# Reshaping a minibinder against a Treponema HigA antidote protein

The target was a HigA family addiction module antidote protein from Treponema sp.

Target sequence: MSGATFPSPGEILRKQFMNTRGISIYRLAKDSGIPATRVSGILRGQRKINAESALRLARYFGNDPEYWLGIQNRYDLAEERRRLTDALSKIRSVS

Starting minibinder: SLEDIIRRLENSSPDDLSDDAQRRLIRILRDARDSGTIERLLRENGPYSLEEVVFDYVLRQFLNDDDFDDEDIDAIFAFLEDVFANQ

The predicted pose of the binder on its target:
């Protein structure tokens, strides 16, 4: 049994977007308008990327807000599937 | 310089920041100056400016402090940013 096998949204943001561009938390918060505590919380996995943050990140990095919400959703589903494996196996599909 | 930042913080009276938050910020930066921590971080993070290193260091310190909520911490950073802009 392994821990989180899918990278968290914070890990993706830090490694794939910020580190590759030399962008600090200070610069991201200042230029995107996302509060510094929320940026830090996203990076540390203590806060989810919500719709406002997704819009601001997408504008700042030049991609789609659905990208940011999508990686958050994929991470959340991966975590819950691992936790709920036995419970889900007991649910019978209606179709 | 870090000493200039600390001096400006000591001589400011921001309306939106409590005395406790201001005191804690100044103490954090004085301790980091005296220990050489900021100088070391600047060398280790070569492309980052002094302002970026100070900002990140202060953020880490306050996030570990249960006495300050996110709104308090964001006010501290608005104050730091104002001090940085007036250099």
């Amino acid at each position: 049994m392994s821990g989180a096998t899918f990278p968290s949204p914070g890990e993706i943001l830090r490694k794939q977007f910020m580190n590759t561009r030399g962008i600090s938390i200070y610069r991201l918060a200042k230029d995107s308008g996302i509060p510094a505590t929320r940026v830090s919380g996203i990076l540390r996995g203590q806060r989810k990327i919500n719709a406002e943050s997704a819009l601001r990140l997408a504008r700042y990095f030049g991609n789609d807000p659905e990208y940011w919400l999508g990686i958050q959703n994929r991470y959340d589903l991966a975590e819950e599937r691992r936790r709920l494996t036995d419970a889900l196996s007991k649910i019978r599909s209606v179709s | 310089s870090l000493e200039d930042i600390i001096r400006r913080l000591e001589n400011s009276s921001p309306d939106d920041l409590s005395d406790d938050a201001q005191r804690r910020l100044i103490r954090i930066l004085r301790d980091a100056r005296d220990s050489g921590t900021i100088e070391r971080l600047l060398r280790e993070n070569g492309p980052y400016s002094l302002e970026e290193v100070v900002f990140d260091y202060v953020l880490r310190q306050f996030l570990n402090d249960d006495d300050f909520d996110d709104e308090d911490i964001d006010a501290i950073f608005a104050f730091l940013e104002d001090v940085f802009a007036n250099q």

Every structure and outcome here came from computation, so "better" and "worse" describe predicted interfaces rather than measured affinities.

## The helices facing the target's Tyr26

The first design, F55L with F84L, underperformed the starting binder in silico. The binder's Phe55, in helix 4, had rested against the target's Ile25, Tyr26 and Ala36, while Phe84, in helix 5, also met Tyr26. With both rings replaced, the complex could not be modelled reliably, perhaps because leucine covered less of this surface.

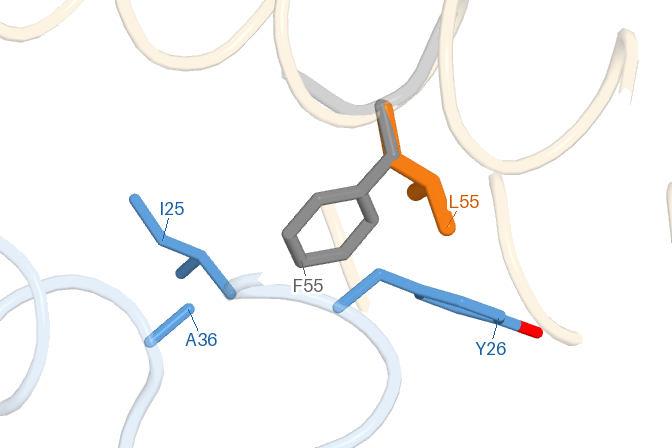
F55L laid onto the parent's pose near the target's Ile25, Tyr26 and Ala36, with the old side chain gray, the new one orange and target residues blue. Only one of the repeated predictions is pictured each time, with dashes for its possible hydrogen bonds; the text goes by what most predictions agree on, which may be fewer bonds.

E81S was predicted to bind better and became the parent. The binder's Glu81, in helix 5, had formed a salt bridge with the target's Lys30, whereas serine only grazed Tyr26. The contacts did not explain the gain, but that charge pair was evidently dispensable.

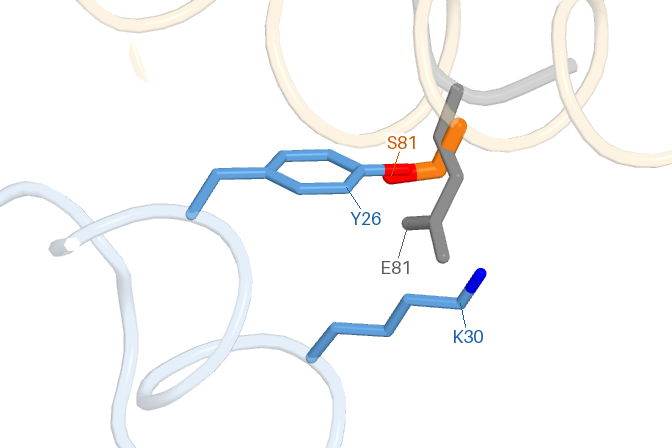
E81S beside the target's Tyr26 and Lys30.

Next, E52D with L63E, both in helix 4, outperformed the parent in silico and was carried forward. The shorter Asp52 kept a hydrogen bond to the target's Ser24 but let go of Tyr26. Where Leu63 had simply leaned on the target's Arg44, glutamate added a salt bridge to it and a hydrogen bond to Ser40. That polar pairing was a plausible source of the gain, though neither substitution was tested alone.

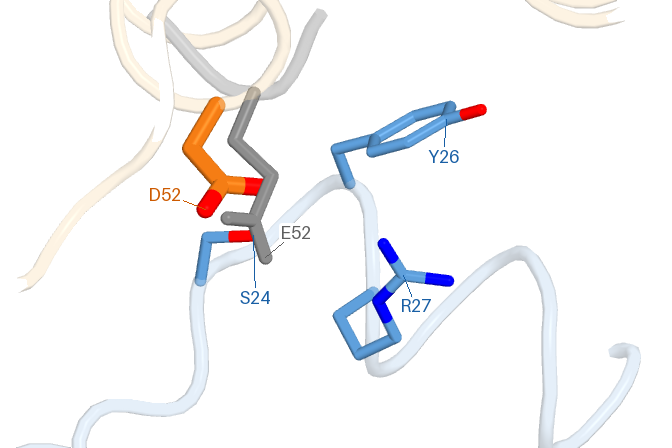
E52D with the target's Ser24, Tyr26 and Arg27.

D52R with D74L was predicted to bind far worse. The binder's Asp52 had hydrogen bonded to the target's Ser24, and Asp74, in helix 5, to both the side chain and backbone of Thr37. No dependable binding arrangement emerged without them. Losing either acceptor could have been responsible.

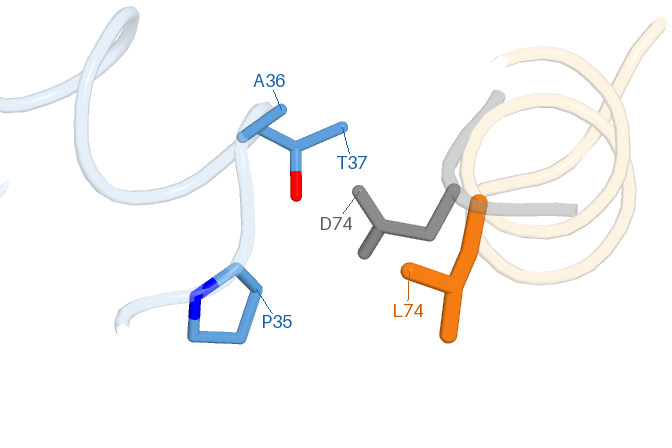
D74L laid onto the parent's pose near the target's Pro35, Ala36 and Thr37.

## Around the target's Ala36

L59F with F84M underperformed by a wide margin in silico. In helix 4, Leu59 had touched the target's Ile25 and Ser40; phenylalanine left Ile25 and lay against Ala36, Thr37 and Ser40. Met84 still reached Tyr26, but the binder's Phe77 lost Ala36, suggesting that the new ring crowded its neighbor.

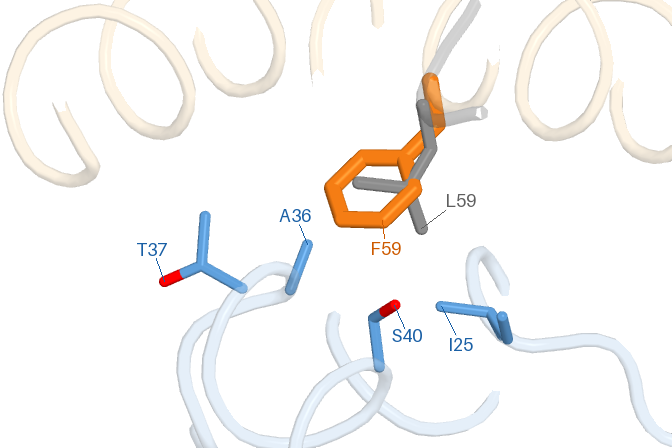
L59F among the target's Ile25, Ala36, Thr37 and Ser40.

For Y48D with F77Y, predicted binding was also much worse. The binder's loop residue Tyr48 had covered the target's Gly22, Ile23 and Ser24, where aspartate made no lasting contact. In helix 5, Tyr77 kept the Ala36 contact of Phe77, added Tyr26 and Ala29, and hydrogen bonded to the target's Lys30 backbone. These additions did not rescue the pair.

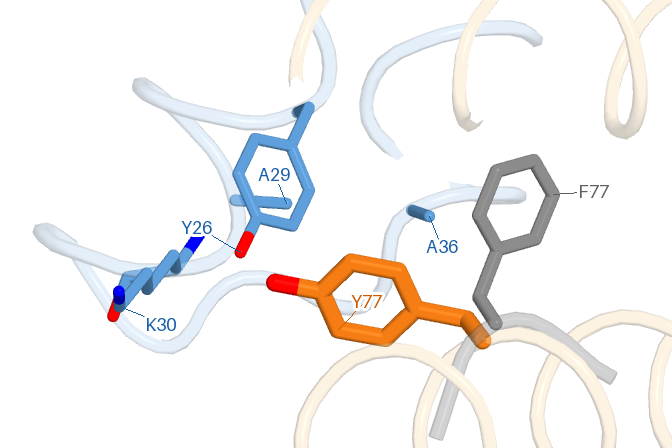
F77Y with the target's Tyr26, Ala29, Lys30 and Ala36.

## The binder's loop and helix 4

P47R greatly outperformed the parent in silico and replaced it. Proline at this loop position had made no persistent contact, while arginine hydrogen bonded to the target's Thr20 backbone and lay against Gly22. Further along, the binder's Glu51 gained contact with Tyr26, and Asp56 with Ile25, including a backbone hydrogen bond. A long hydrogen bond donor, or release from proline's rigidity, may have helped helix 4 settle.

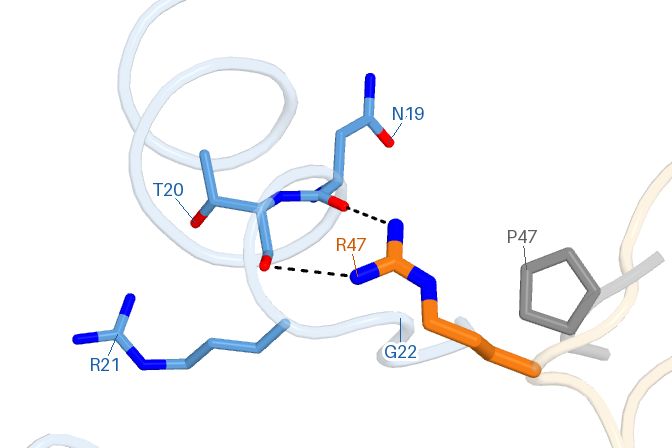
P47R beside the target's Asn19, Thr20, Arg21 and Gly22.

D52E with D56F was predicted to bind far worse. In the parent, Asp52 had engaged the target's Ser24 and Arg27, and Asp56 had hydrogen bonded to the backbone of Ile25 and Tyr26. The variant could not be placed with any certainty. Because earlier designs had accommodated Glu52, suspicion fell on Phe56, whose ring could not replace those bonds.

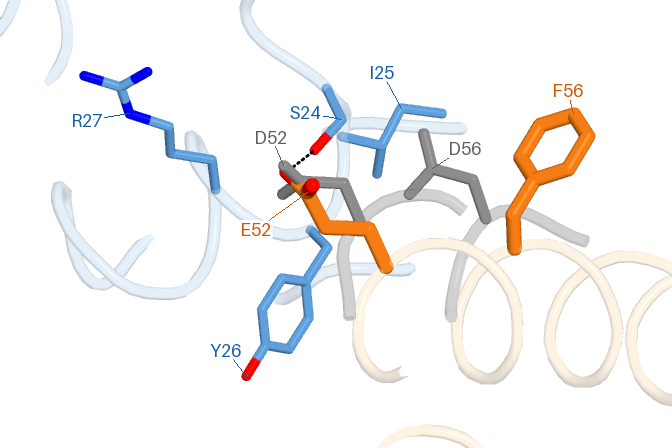
D52E and D56F with the target's Ser24, Ile25, Tyr26 and Arg27.

L59I with I73M fell far below the parent in silico. Ile59 preserved leucine's contact with the target's Ile25, but Met73, in helix 5, only brushed the Thr37 that isoleucine had rested on. Although the binder's Glu63 and Phe77 gained contacts, Asp56 lost its backbone hydrogen bonds. Small changes in hydrophobic shape had apparently disturbed a nearby polar anchor.

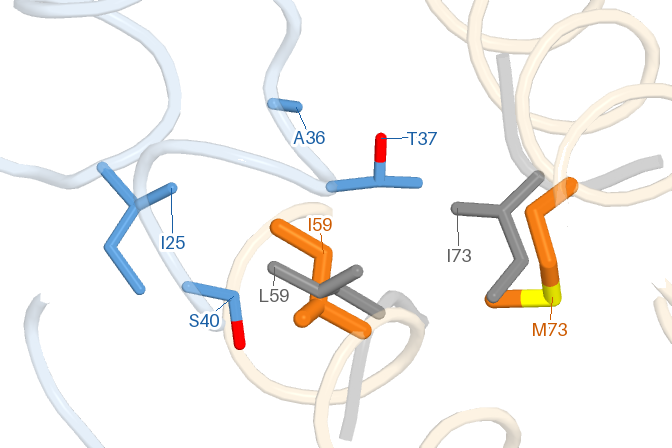
L59I and I73M near the target's Ile25, Ala36, Thr37 and Ser40.

## From the target's Thr37 to its Arg44 and Tyr26

D74T with S81I was predicted to bind much worse. Thr74 lacked aspartate's hydrogen bond to the target's Thr37 and scarcely reached it, while Ile81, like serine, just skimmed Tyr26. The binder's Asp70 and Phe77 also lost contact with Thr37 and Ala36, respectively, as though helix 5 had loosened.

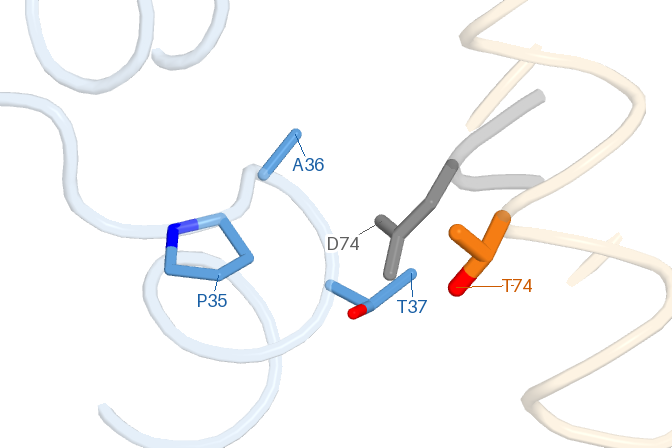
D74T near the target's Pro35, Ala36 and Thr37.

F55Y alone sharply underperformed in silico. Both rings touched the target's Tyr26 and Ala36, so the contacts offered no explanation. One possibility was that the added hydroxyl fitted poorly in a snug, nonpolar spot.

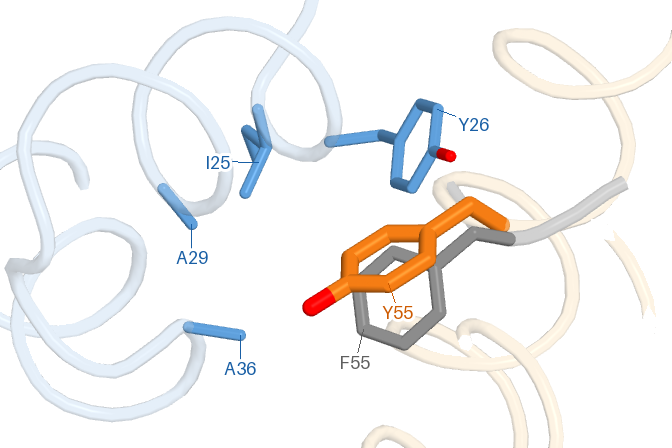
F55Y among the target's Ile25, Tyr26, Ala29 and Ala36.

With E63R, the binder was predicted to bind worse. Arginine retained the hydrogen bond to the target's Ser40, but the salt bridge with Arg44 gave way to positive charges side by side. This suggested that complementary charge mattered here.

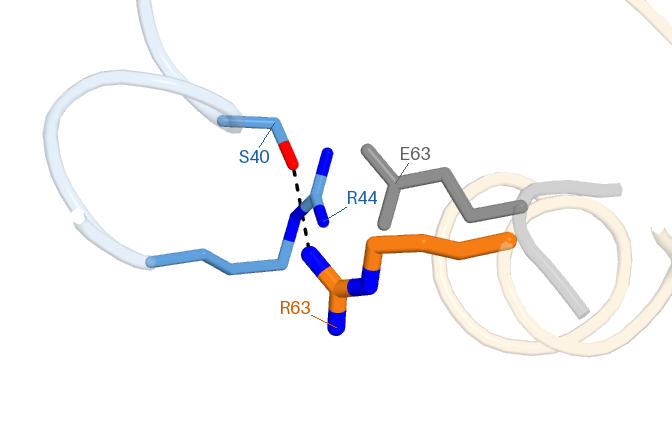
E63R with the target's Ser40 and Arg44.

F84N performed about as well as the parent in silico and was not kept. Asparagine gave up the ring's contact with the target's Tyr26. Elsewhere, the binder's Arg47 and Asp74 lost hydrogen bonds, while Asp56 and Glu63 gained contacts. Phe84 thus seemed expendable, which pointed to F55L as the likelier problem in the first design.

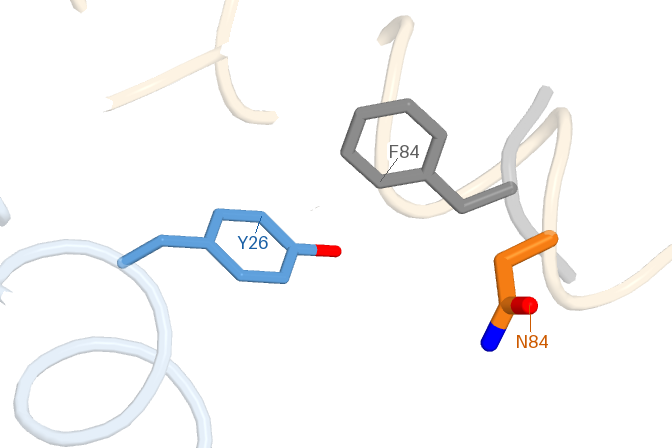
F84N near the target's Tyr26.

## Around the target's Ser24

Y48Q with D74Y underperformed in silico. Gln48 touched only the target's Ser24, where tyrosine had also covered Gly22 and Ile23, and Tyr74 lost aspartate's hold on Thr37. The binder's Glu51 gained a hydrogen bond to Tyr26 as Phe84 lost touch with it. This design alone could not apportion the cost.

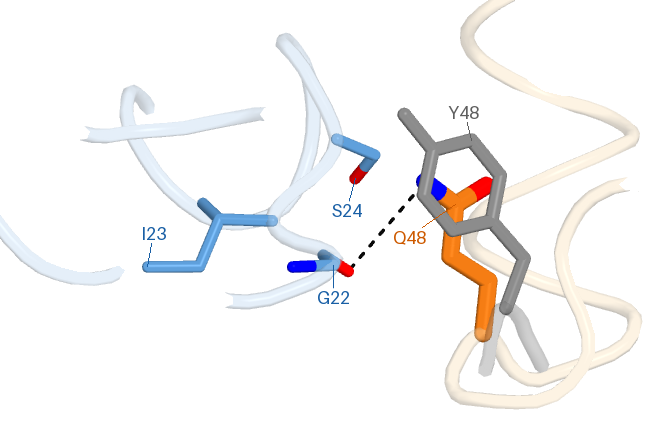
Y48Q with the target's Gly22, Ile23 and Ser24.

D56V was predicted to bind far worse. Aspartate had hydrogen bonded to the backbone of the target's Ile25 and Tyr26, at the start of a helix, where exposed amide groups commonly welcome a carboxylate. Valine offered no acceptor and hardly met Ile25. The binder's Arg47, Tyr48 and Glu51 lost contacts too, consistent with Asp56 anchoring this stretch.

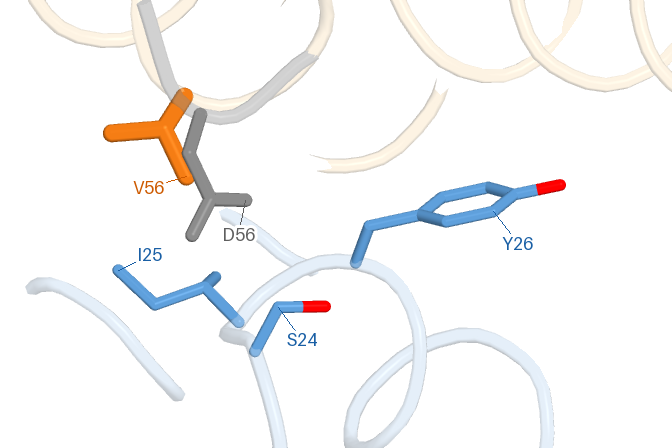
D56V beside the target's Ser24, Ile25 and Tyr26.

Y48Q with L80I outperformed the parent in silico and took its place. This time Gln48 traded tyrosine's broader coverage for a hydrogen bond to the target's Gly22 backbone, while still touching Ser24. Neither leucine nor isoleucine at position 80, in helix 5, held a contact with the target. The binder's Glu51 again hydrogen bonded to Tyr26, and Phe84 again left it. The gain could not be assigned to either substitution, but it cast suspicion on D74Y in the earlier pairing.

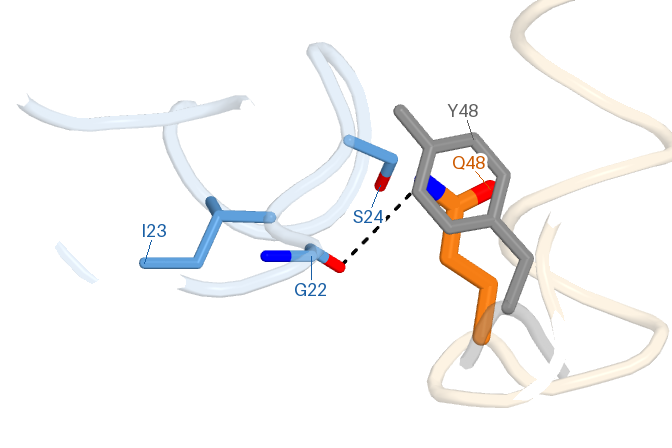
Y48Q beside the target's Gly22, Ile23 and Ser24.

For D52V, predicted binding dropped steeply. Aspartate had supplied a hydrogen bond to the target's Ser24 and a salt bridge to Arg27, whereas valine merely leaned on Tyr26. The binder's Arg47 and Gln48 also lost their hydrogen bonds to the target's backbone. New polar contacts from Glu51 and Asp74 did not compensate, suggesting that the acid helped position the loop.

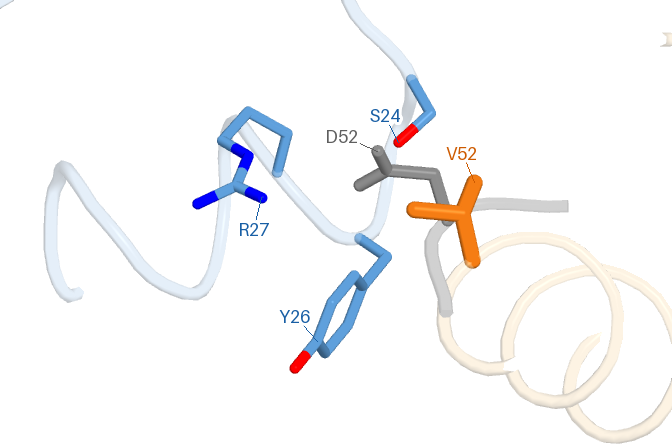
D52V with the target's Ser24, Tyr26 and Arg27.

E51L with F55L, both in helix 4, heavily underperformed in silico. Glu51 had hydrogen bonded to the target's Tyr26, and Phe55 had lain against Tyr26 and Ala36. The variant yielded no trustworthy complex, echoing the earlier design with Leu55, although the lost hydrogen bond may also have contributed.

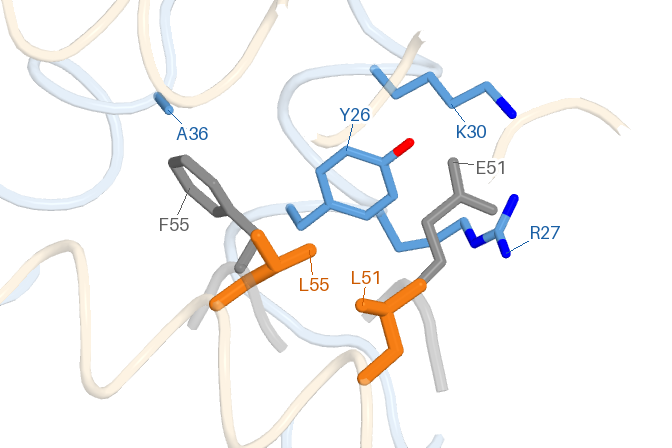
F55L and E51L near the target's Tyr26, Arg27, Lys30 and Ala36.

## What this target wanted from a binder

The best design carried P47R, Y48Q, E52D, L63E, L80I and E81S. Its interface was modelled with confidence, and it was predicted to bind far better than the starting binder.

Final sequence: SLEDIIRRLENSSPDDLSDDAQRRLIRILRDARDSGTIERLLRENGRQSLEDVVFDYVLRQFENDDDFDDEDIDAIFAFISDVFANQ

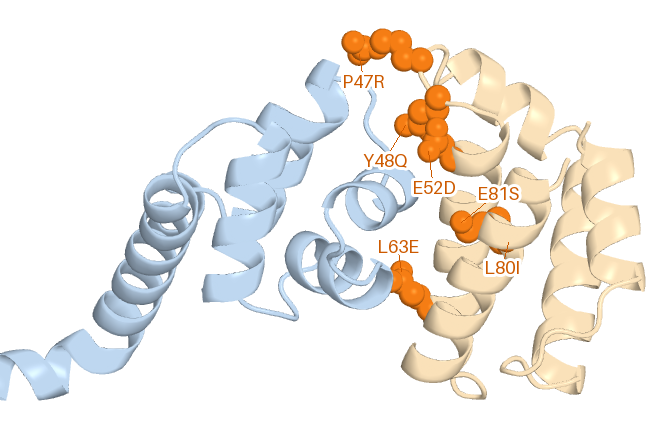
The final complex, with the target pale blue, the binder pale orange and side chains that differ from the start as orange spheres.

The predictions favored acids along helix 4: Asp52 for the target's Ser24 and Arg27, Asp56 for the backbone of Ile25 and Tyr26, and Glu63 for Ser40 and Arg44. They disfavored valine at 52 or 56 and a positive charge at 63. In the binder's loop, they favored Arg47 and, with less certainty, Gln48, both hydrogen bonding to the target's backbone.

The hydrophobic center appeared to need exact shapes. The binder's Phe55 and Phe77 met the target's Tyr26 and Ala36, Leu59 met Ile25, and Ile73 met Thr37. Every design altering these positions fared worse computationally, although only F55Y was tested alone.

At the edges, the predictions favored a small serine over glutamate at binder position 81, where it ultimately hydrogen bonded to the target's Tyr26 and Lys30. The binder's Glu51 also hydrogen bonded to Tyr26, and Asp70 paired with the target's Arg47. Keeping Asp74 looked prudent, though it was only ever replaced alongside other substitutions and was not among the final contacts. Position 84 seemed to need no ring. Above all, the predictions disfavored trading the polar anchors near the target's Ser24 for hydrophobic side chains.